Student: The binder covers a patch of loops, flanked by short stretches of helix and strand, on a DUF3757 domain-containing protein from Trinickia.

The target sequence is: MPNLNRYVRAVSLLCVIAVGHAEATTLTGIFSGQGRPCWGRLRLTSKTIEWTTPYSACKATAYDVVEQDLKSKAPIASYRLKQRNSACRFPYISVKFDPAYPDYWQLVGYASKKAFEQRKEDGPEQQDQRLECSARKLE

The starting nanobody is: EVKLVESGGGLVQPGGSLRLSCAASGSTSSIRLMGWYRQTPGKQRDLVADILTARFIFYGDSVKGRFTISRDNTKNTVYLQMNSLKPEDTAVYYCYGDSWRAVEYWGQGTQVTVSS

Predicted structure:
Amino acid sequence: MPNLNRYVRAVSLLCVIAVGHAEATTLTGIFSGQGRPCWGRLRLTSKTIEWTTPYSACKATAYDVVEQDLKSKAPIASYRLKQRNSACRFPYISVKFDPAYPDYWQLVGYASKKAFEQRKEDGPEQQDQRLECSARKLE
Amino acid sequence: EVKLVESGGGLVQPGGSLRLSCAASGSTSSIRLMGWYRQTPGKQRDLVADILTARFIFYGDSVKGRFTISRDNTKNTVYLQMNSLKPEDTAVYYCYGDSWRAVEYWGQGTQVTVSS
């Protein structure tokens, strides 16, 4: 009878390539909003953030990083915008990834500092104070 | 499945008012944006107004200041109050809804005619 041990041990248990690349300390990219309420782009560089939607147009401005965890399975970064033009409704913006939805990032614009502080609450009052968008990361 | 049903269209004189309603039924928890488009024969549908929340409302330039969109989430209904109506507002008005995944839902349309 054929032996169950016919398989030669596969040579490649690959070397875990130790990607000695530290996680980037800065998230960058261009995020394209999906669906009518989110048409537009968020452009994030190491120095500026810019975000246009049907409801708000934030011109490029410097930011402070107020929350960041880029090494977990669900990366997140949150920004306080330093200079806002009058059409920009979001003093705070989060960029998040949910591994349950791997084709999309989540962009969240918070209408105030208080709305950002309450970001982990998800009742109707909190939802009224923020814009949430699914987006594809282009770069 | 989501179903959108419009009501409130009709014939009105210039300067008059109408109120459109759109009730959503079915799997309505997937709908985040609701709004109104309008279409005249031979043209593409134009965005009139949409609403995510009372805080996030958009109006097309031609209706800003004359039309008001509002939403009652307990009834899953969106309203369009149309004041100071002009002959150029004559169109079929369509309710629409949009989901998180960019799935669009459309109503059957209701005719609005503004004629002296």

How do they meet?

Tutor: The binder's CDR2 lies against target Y55, R89, F90 and D128 to L131, while CDR1, CDR3 and some framework residues gather around target R36 and P37. Numbering runs sequentially along each chain, without an antibody scheme. All structures and outcomes here are computed, and none has been checked by experiment.

Student: The first candidate is F56L. Binder F56, in CDR2, rests against target Y55, R89, F90, R130 and L131. What happens?

Tutor: Predicted affinity is lower, so the starting design stays. The model finds no reliable placement for this candidate; perhaps leucine cannot cover the surface that the flat ring spans.

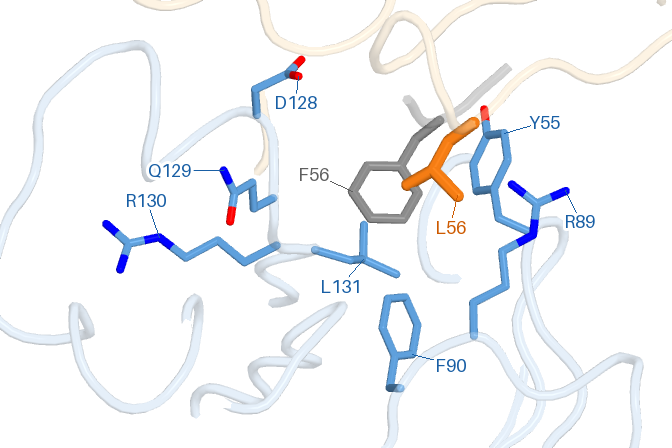
F56L is shown with the old side chain in gray, the new one in orange, and target residues including Y55, R89 and F90 in blue. Throughout, dashed lines are the polar contacts of just the one model drawn; the text counts only contacts that most of the models share.

Student: What about I57S next door, where the isoleucine only grazes target Y55?

Tutor: That is less likely to bind, by the model, and is dropped. Its binding position is uncertain. So slight an original contact explains little, though a hydrophobic side chain here may support CDR2 itself.

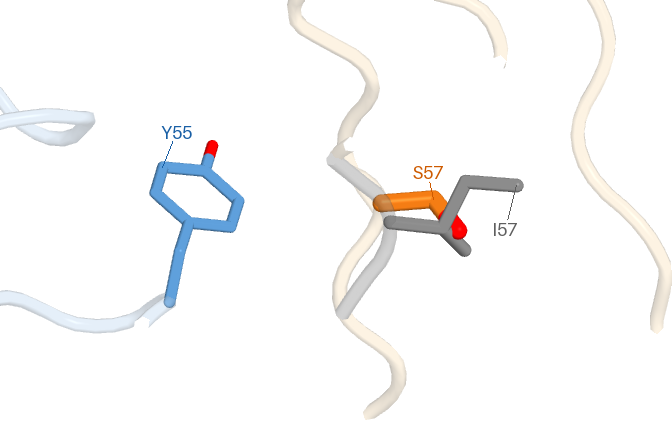
I57S is shown beside target Y55.

Student: And F58I? This CDR2 phenylalanine just brushes target P54 and Y55.

Tutor: Predicted affinity is higher, making this the best design so far. Isoleucine settles against both residues, so its compact, branched shape probably fits better. Elsewhere, binder R32 gains a hydrogen bond to the target's E132 backbone, and binder Y37 and Y96 add contacts with target R36, which loses its contact with binder L33 and its salt bridge to binder D50.

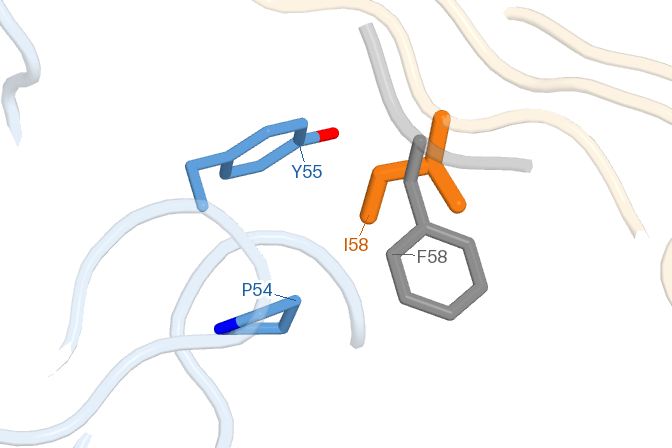
F58I is shown with target P54 and Y55.

Student: With F58I in place, how does F56L fare? The ring still touches the same target residues.

Tutor: It lowers predicted affinity again, and no dependable pose emerges. The improved neighbor apparently cannot compensate for the missing ring.

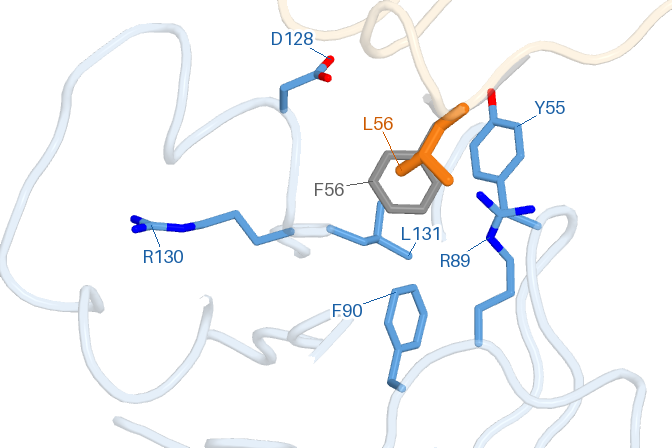
F56L is shown among target Y55, R89, F90, D128, R130 and L131.

Student: Next is I57L/S99T. Binder I57 skims target Y55, and S99, in CDR3, has no lasting target contact.

Tutor: The model rates the pair more likely to bind, and both are carried forward. L57 still only skims, and T99 makes no consistent contact. Binder R32 now leans on target P37, while binder R55 reaches target A111 and approaches the similarly charged target R89. The loops may settle differently, but neither substitution can be credited alone.

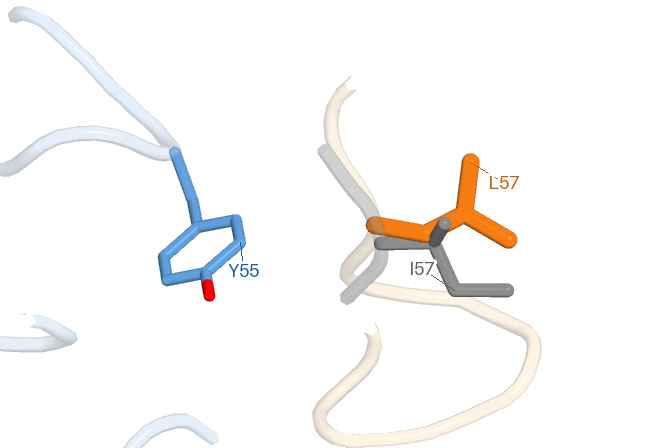
I57L is shown next to target Y55.

Student: What does F56L do in this background, where the ring lies against target Y55, R89, F90 and R130?

Tutor: Predicted affinity comes out lower, so F56 stays. Leucine touches target Y55, R89 and L131 but misses F90 and R130. The hydrogen bond from binder T53 to target D128 also goes, as does binder R32's contact with target P37. The broad ring likely helps seat the surrounding interface.

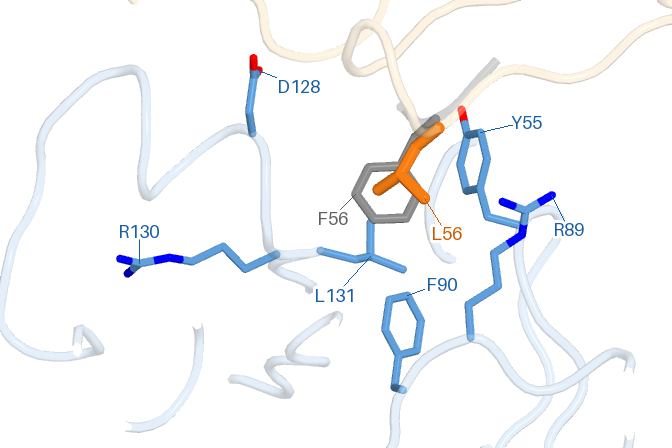
F56L is shown against target residues including Y55, F90 and R130.

Student: In CDR3, W100 lies against target E132. What about W100N?

Tutor: It is less likely to bind, by the model. Asparagine forms a hydrogen bond to the E132 backbone, while binder R32 loses target P37. One polar bond, made in competition with water, probably does not replace tryptophan's large surface.

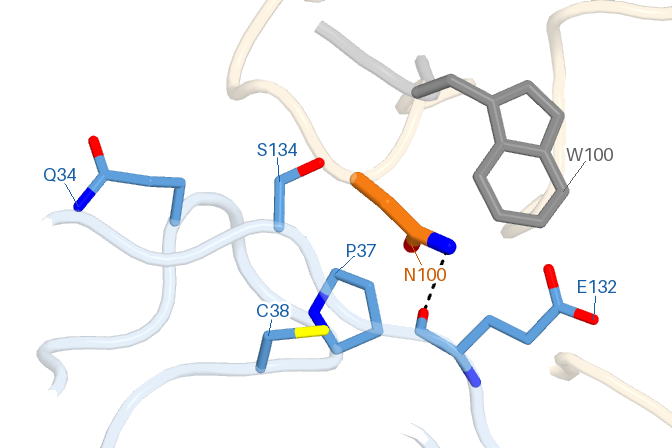
W100N is shown with target Q34, P37, C38, E132 and S134.

Student: How about I58Y, replacing the isoleucine nestled against target P54 and Y55?

Tutor: Predicted affinity is far lower, and the model cannot place the binder with confidence. Since isoleucine also beats phenylalanine, this spot seems poorly suited to an aromatic ring.

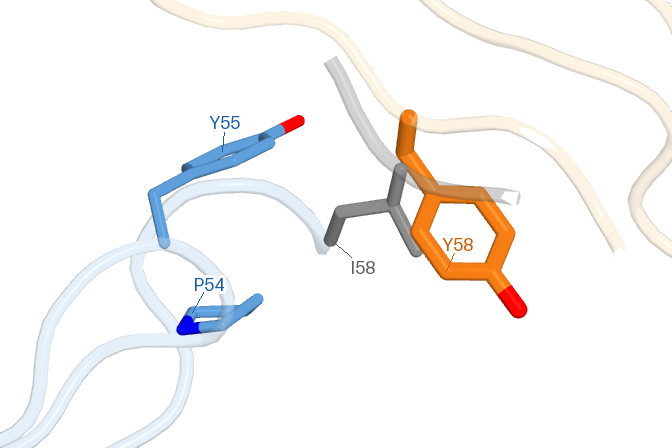
I58Y is shown beside target P54 and Y55.

Student: Binder R32, in CDR1, touches target P37 and hydrogen-bonds to the E132 backbone. What does R32K do?

Tutor: It gives lower predicted affinity. Lysine holds no steady contact, and binder R55 loses target A111. Positive charge alone appears insufficient; arginine's reach and flat, hydrogen-bonding tip probably matter.

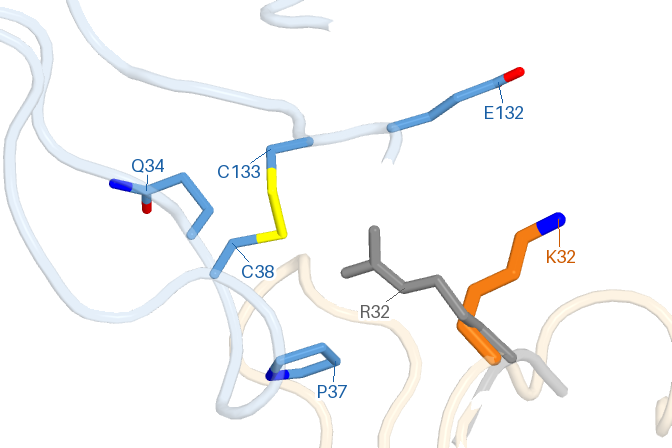
R32K is shown with target Q34, P37, C38, E132 and C133.

Student: Then R55D. Binder R55 makes a backbone hydrogen bond with target R89, sits near its positive charge, touches target A111 and Q129, and hydrogen-bonds to Q129.

Tutor: By the model, binding is less likely. Aspartate keeps the backbone bond and removes the like-charge pairing, but loses the other contacts. Binder T53's bond to target D128 and binder R32's contact with target P37 disappear too. A short, negative side chain may be a poor neighbor for the acidic D128.

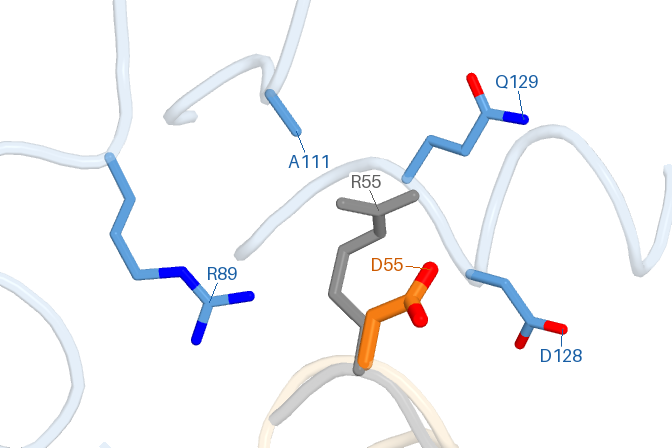
R55D is shown with target R89, A111, D128 and Q129.

Student: What about T53K/Y96Q? In CDR2, T53 touches and hydrogen-bonds to target D128; in CDR3, Y96 rests on target R36.

Tutor: Predicted affinity is much lower, and neither is kept. Lysine still touches D128 but bonds to target Q127 instead. Glutamine hydrogen-bonds to R36, and binder D98 trades its bond to the R36 backbone for a salt bridge. The new polar contacts may be worth less than those they replace, though the two substitutions cannot be judged separately.

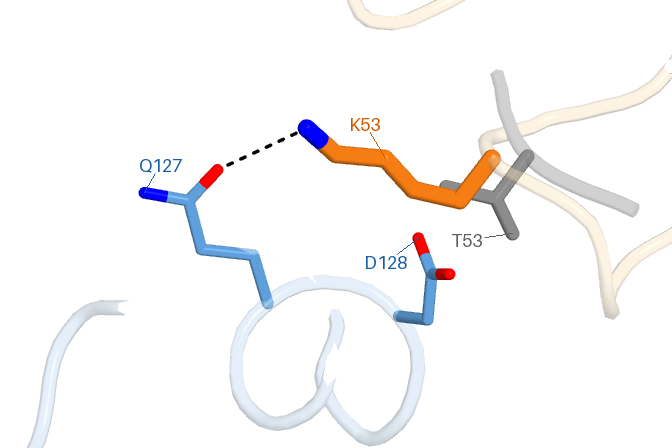
T53K is shown beside target Q127 and D128.

Student: And D98E? In the best design so far, this CDR3 aspartate hydrogen-bonds to the backbone of target R36.

Tutor: Predicted affinity is far higher, and this becomes the best design so far. Glutamate keeps that bond and also lies along target G35 and R36. Its extra methylene plausibly lets it bond and pack at once. Binder R55 meanwhile leaves target A111 and the charge of target R89.

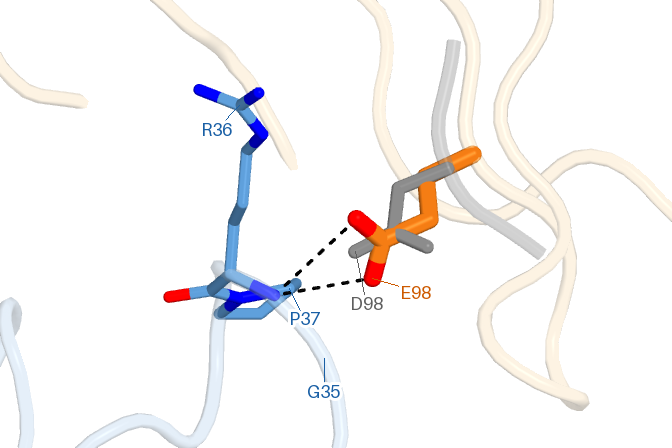
D98E is shown with target G35, R36 and P37.

Student: Next comes L33V/A54P. L33, in CDR1, sits on target P37, and A54, in CDR2, hardly reaches target D128.

Tutor: Predicted affinity is essentially unchanged, so the pair is not adopted. Valine still meets P37, and the new proline is just as marginal against D128. The preserved contacts probably explain the tie.

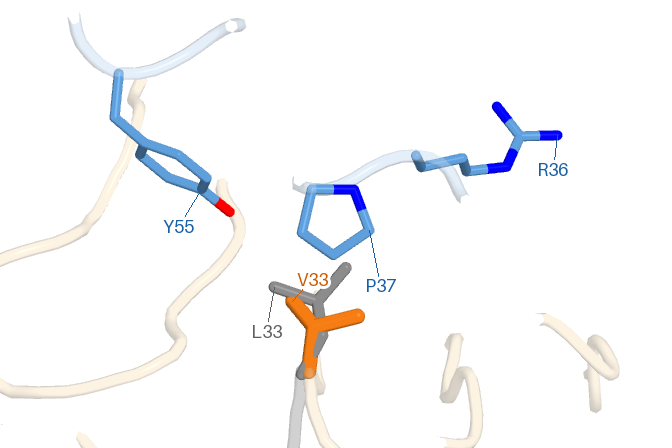
L33V is shown with target R36, P37 and Y55.

Student: What about R55Y? Binder R55 now touches target D128 and Q129, hydrogen-bonds to Q129, and retains its backbone bond with target R89.

Tutor: The model finds it about as likely to bind, and arginine stays. Tyrosine keeps the backbone bond and the packing, without the bond to Q129. Binder T53 gains a bond to the D128 backbone, and binder F56 reaches Q129. Bulk seems to matter more here than positive charge.

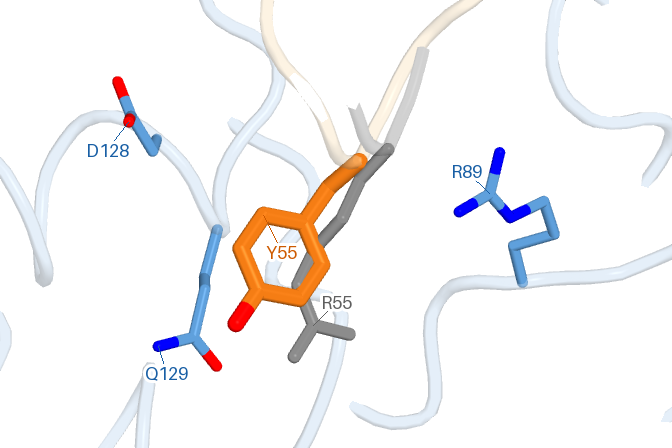
R55Y is shown beside target R89, D128 and Q129.

Student: How does R32D fare? The arginine still meets target P37 and the E132 backbone.

Tutor: It is far less likely to bind, by the model. Aspartate finds no stable contact, although binder W100 picks up target Y101 and S134. It is probably too short, and its charge may be unwelcome near E132.

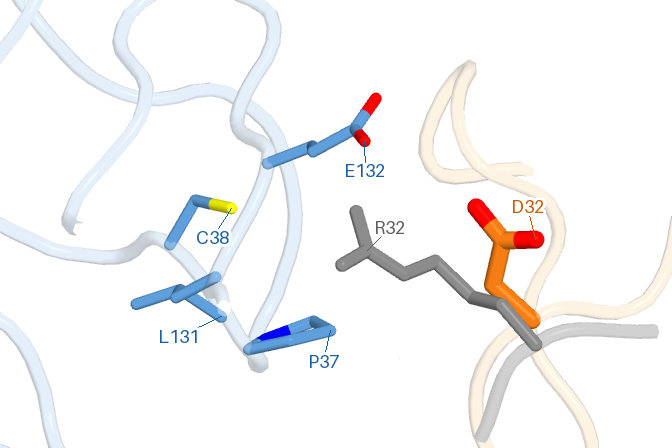
R32D is shown with target P37, C38, L131 and E132.

Student: And R32V, replacing that same arginine at target P37 and E132 with an uncharged residue?

Tutor: Here too, predicted affinity is far lower. Valine makes no lasting contact, while binder W100 gains target Y101. This suggests that losing arginine's contacts is costly even without charge repulsion.

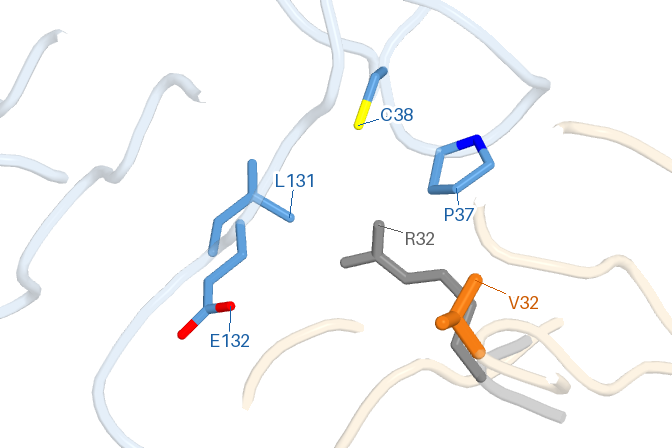
R32V is shown near target P37, C38, L131 and E132.

Student: What of F56I, where the ring sits against target Y55, R89, F90 and R130?

Tutor: Binding becomes much less likely, by the model. Isoleucine touches target Y55, R130 and L131 but loses R89 and F90. As with leucine, hydrophobicity seems unable to stand in for the ring's shape.

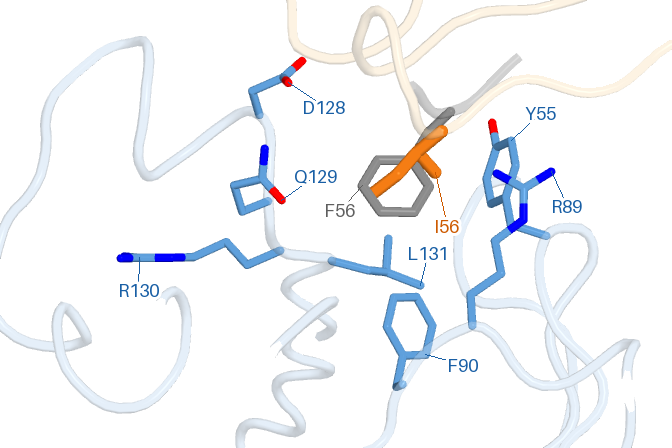
F56I is shown among target residues including Y55, R89, F90, R130 and L131.

Student: And R55H? The arginine has its backbone bond with target R89, its packing against target D128 and Q129, and its bond to Q129.

Tutor: Predicted affinity stays about level, so arginine remains. Histidine preserves the backbone bond and the D128 contact but lets go of Q129. That contact therefore looks dispensable, provided the side chain can still lie against D128.

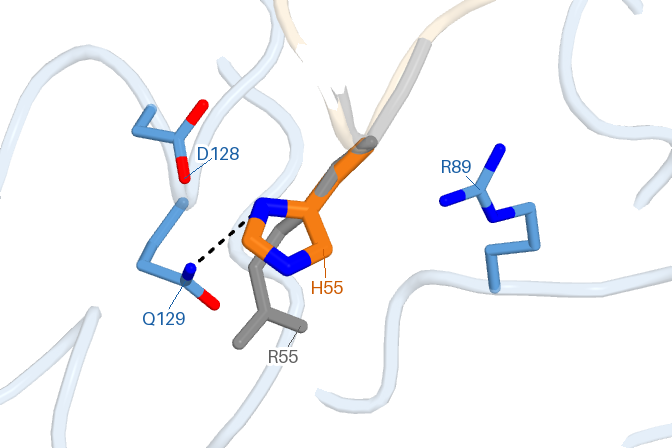
R55H is shown with target R89, D128 and Q129.

Student: Which design comes out best overall?

Tutor: The one carrying I57L/F58I/D98E/S99T, whose predicted affinity is far higher than the starting design's and whose interface is modelled with confidence.

Its sequence is: EVKLVESGGGLVQPGGSLRLSCAASGSTSSIRLMGWYRQTPGKQRDLVADILTARFLIYGDSVKGRFTISRDNTKNTVYLQMNSLKPEDTAVYYCYGETWRAVEYWGQGTQVTVSS

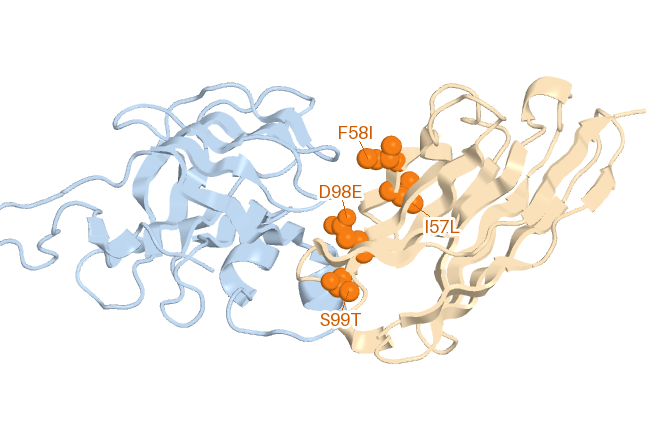
The whole final complex is shown with the target in pale blue, the binder in pale orange, and side chains that differ from the start as orange spheres.

Student: So what does this target want from a binder?

Tutor: The predictions favor arginine at binder position 32, reaching target P37 and the E132 backbone, and phenylalanine at 56, spread across target Y55, R89, F90 and R130. They favor compact isoleucine at binder position 58, against target P54 and Y55, and glutamate at 98, along target G35 and R36. Tryptophan is preferred to asparagine at binder position 100, and a hydrophobic residue to serine at 57.

In the final model, binder Y37, Y96 and E104 also surround target R36, and binder T53 bonds to target D128, though no candidate isolates their contributions. Binder position 55 is more forgiving, accepting arginine, tyrosine or histidine.

On the binder, the predictions argue against aspartate at 55, aliphatic replacements at 56, aromatic rings at 58, the T53K/Y96Q pair, and replacing R32, even with lysine.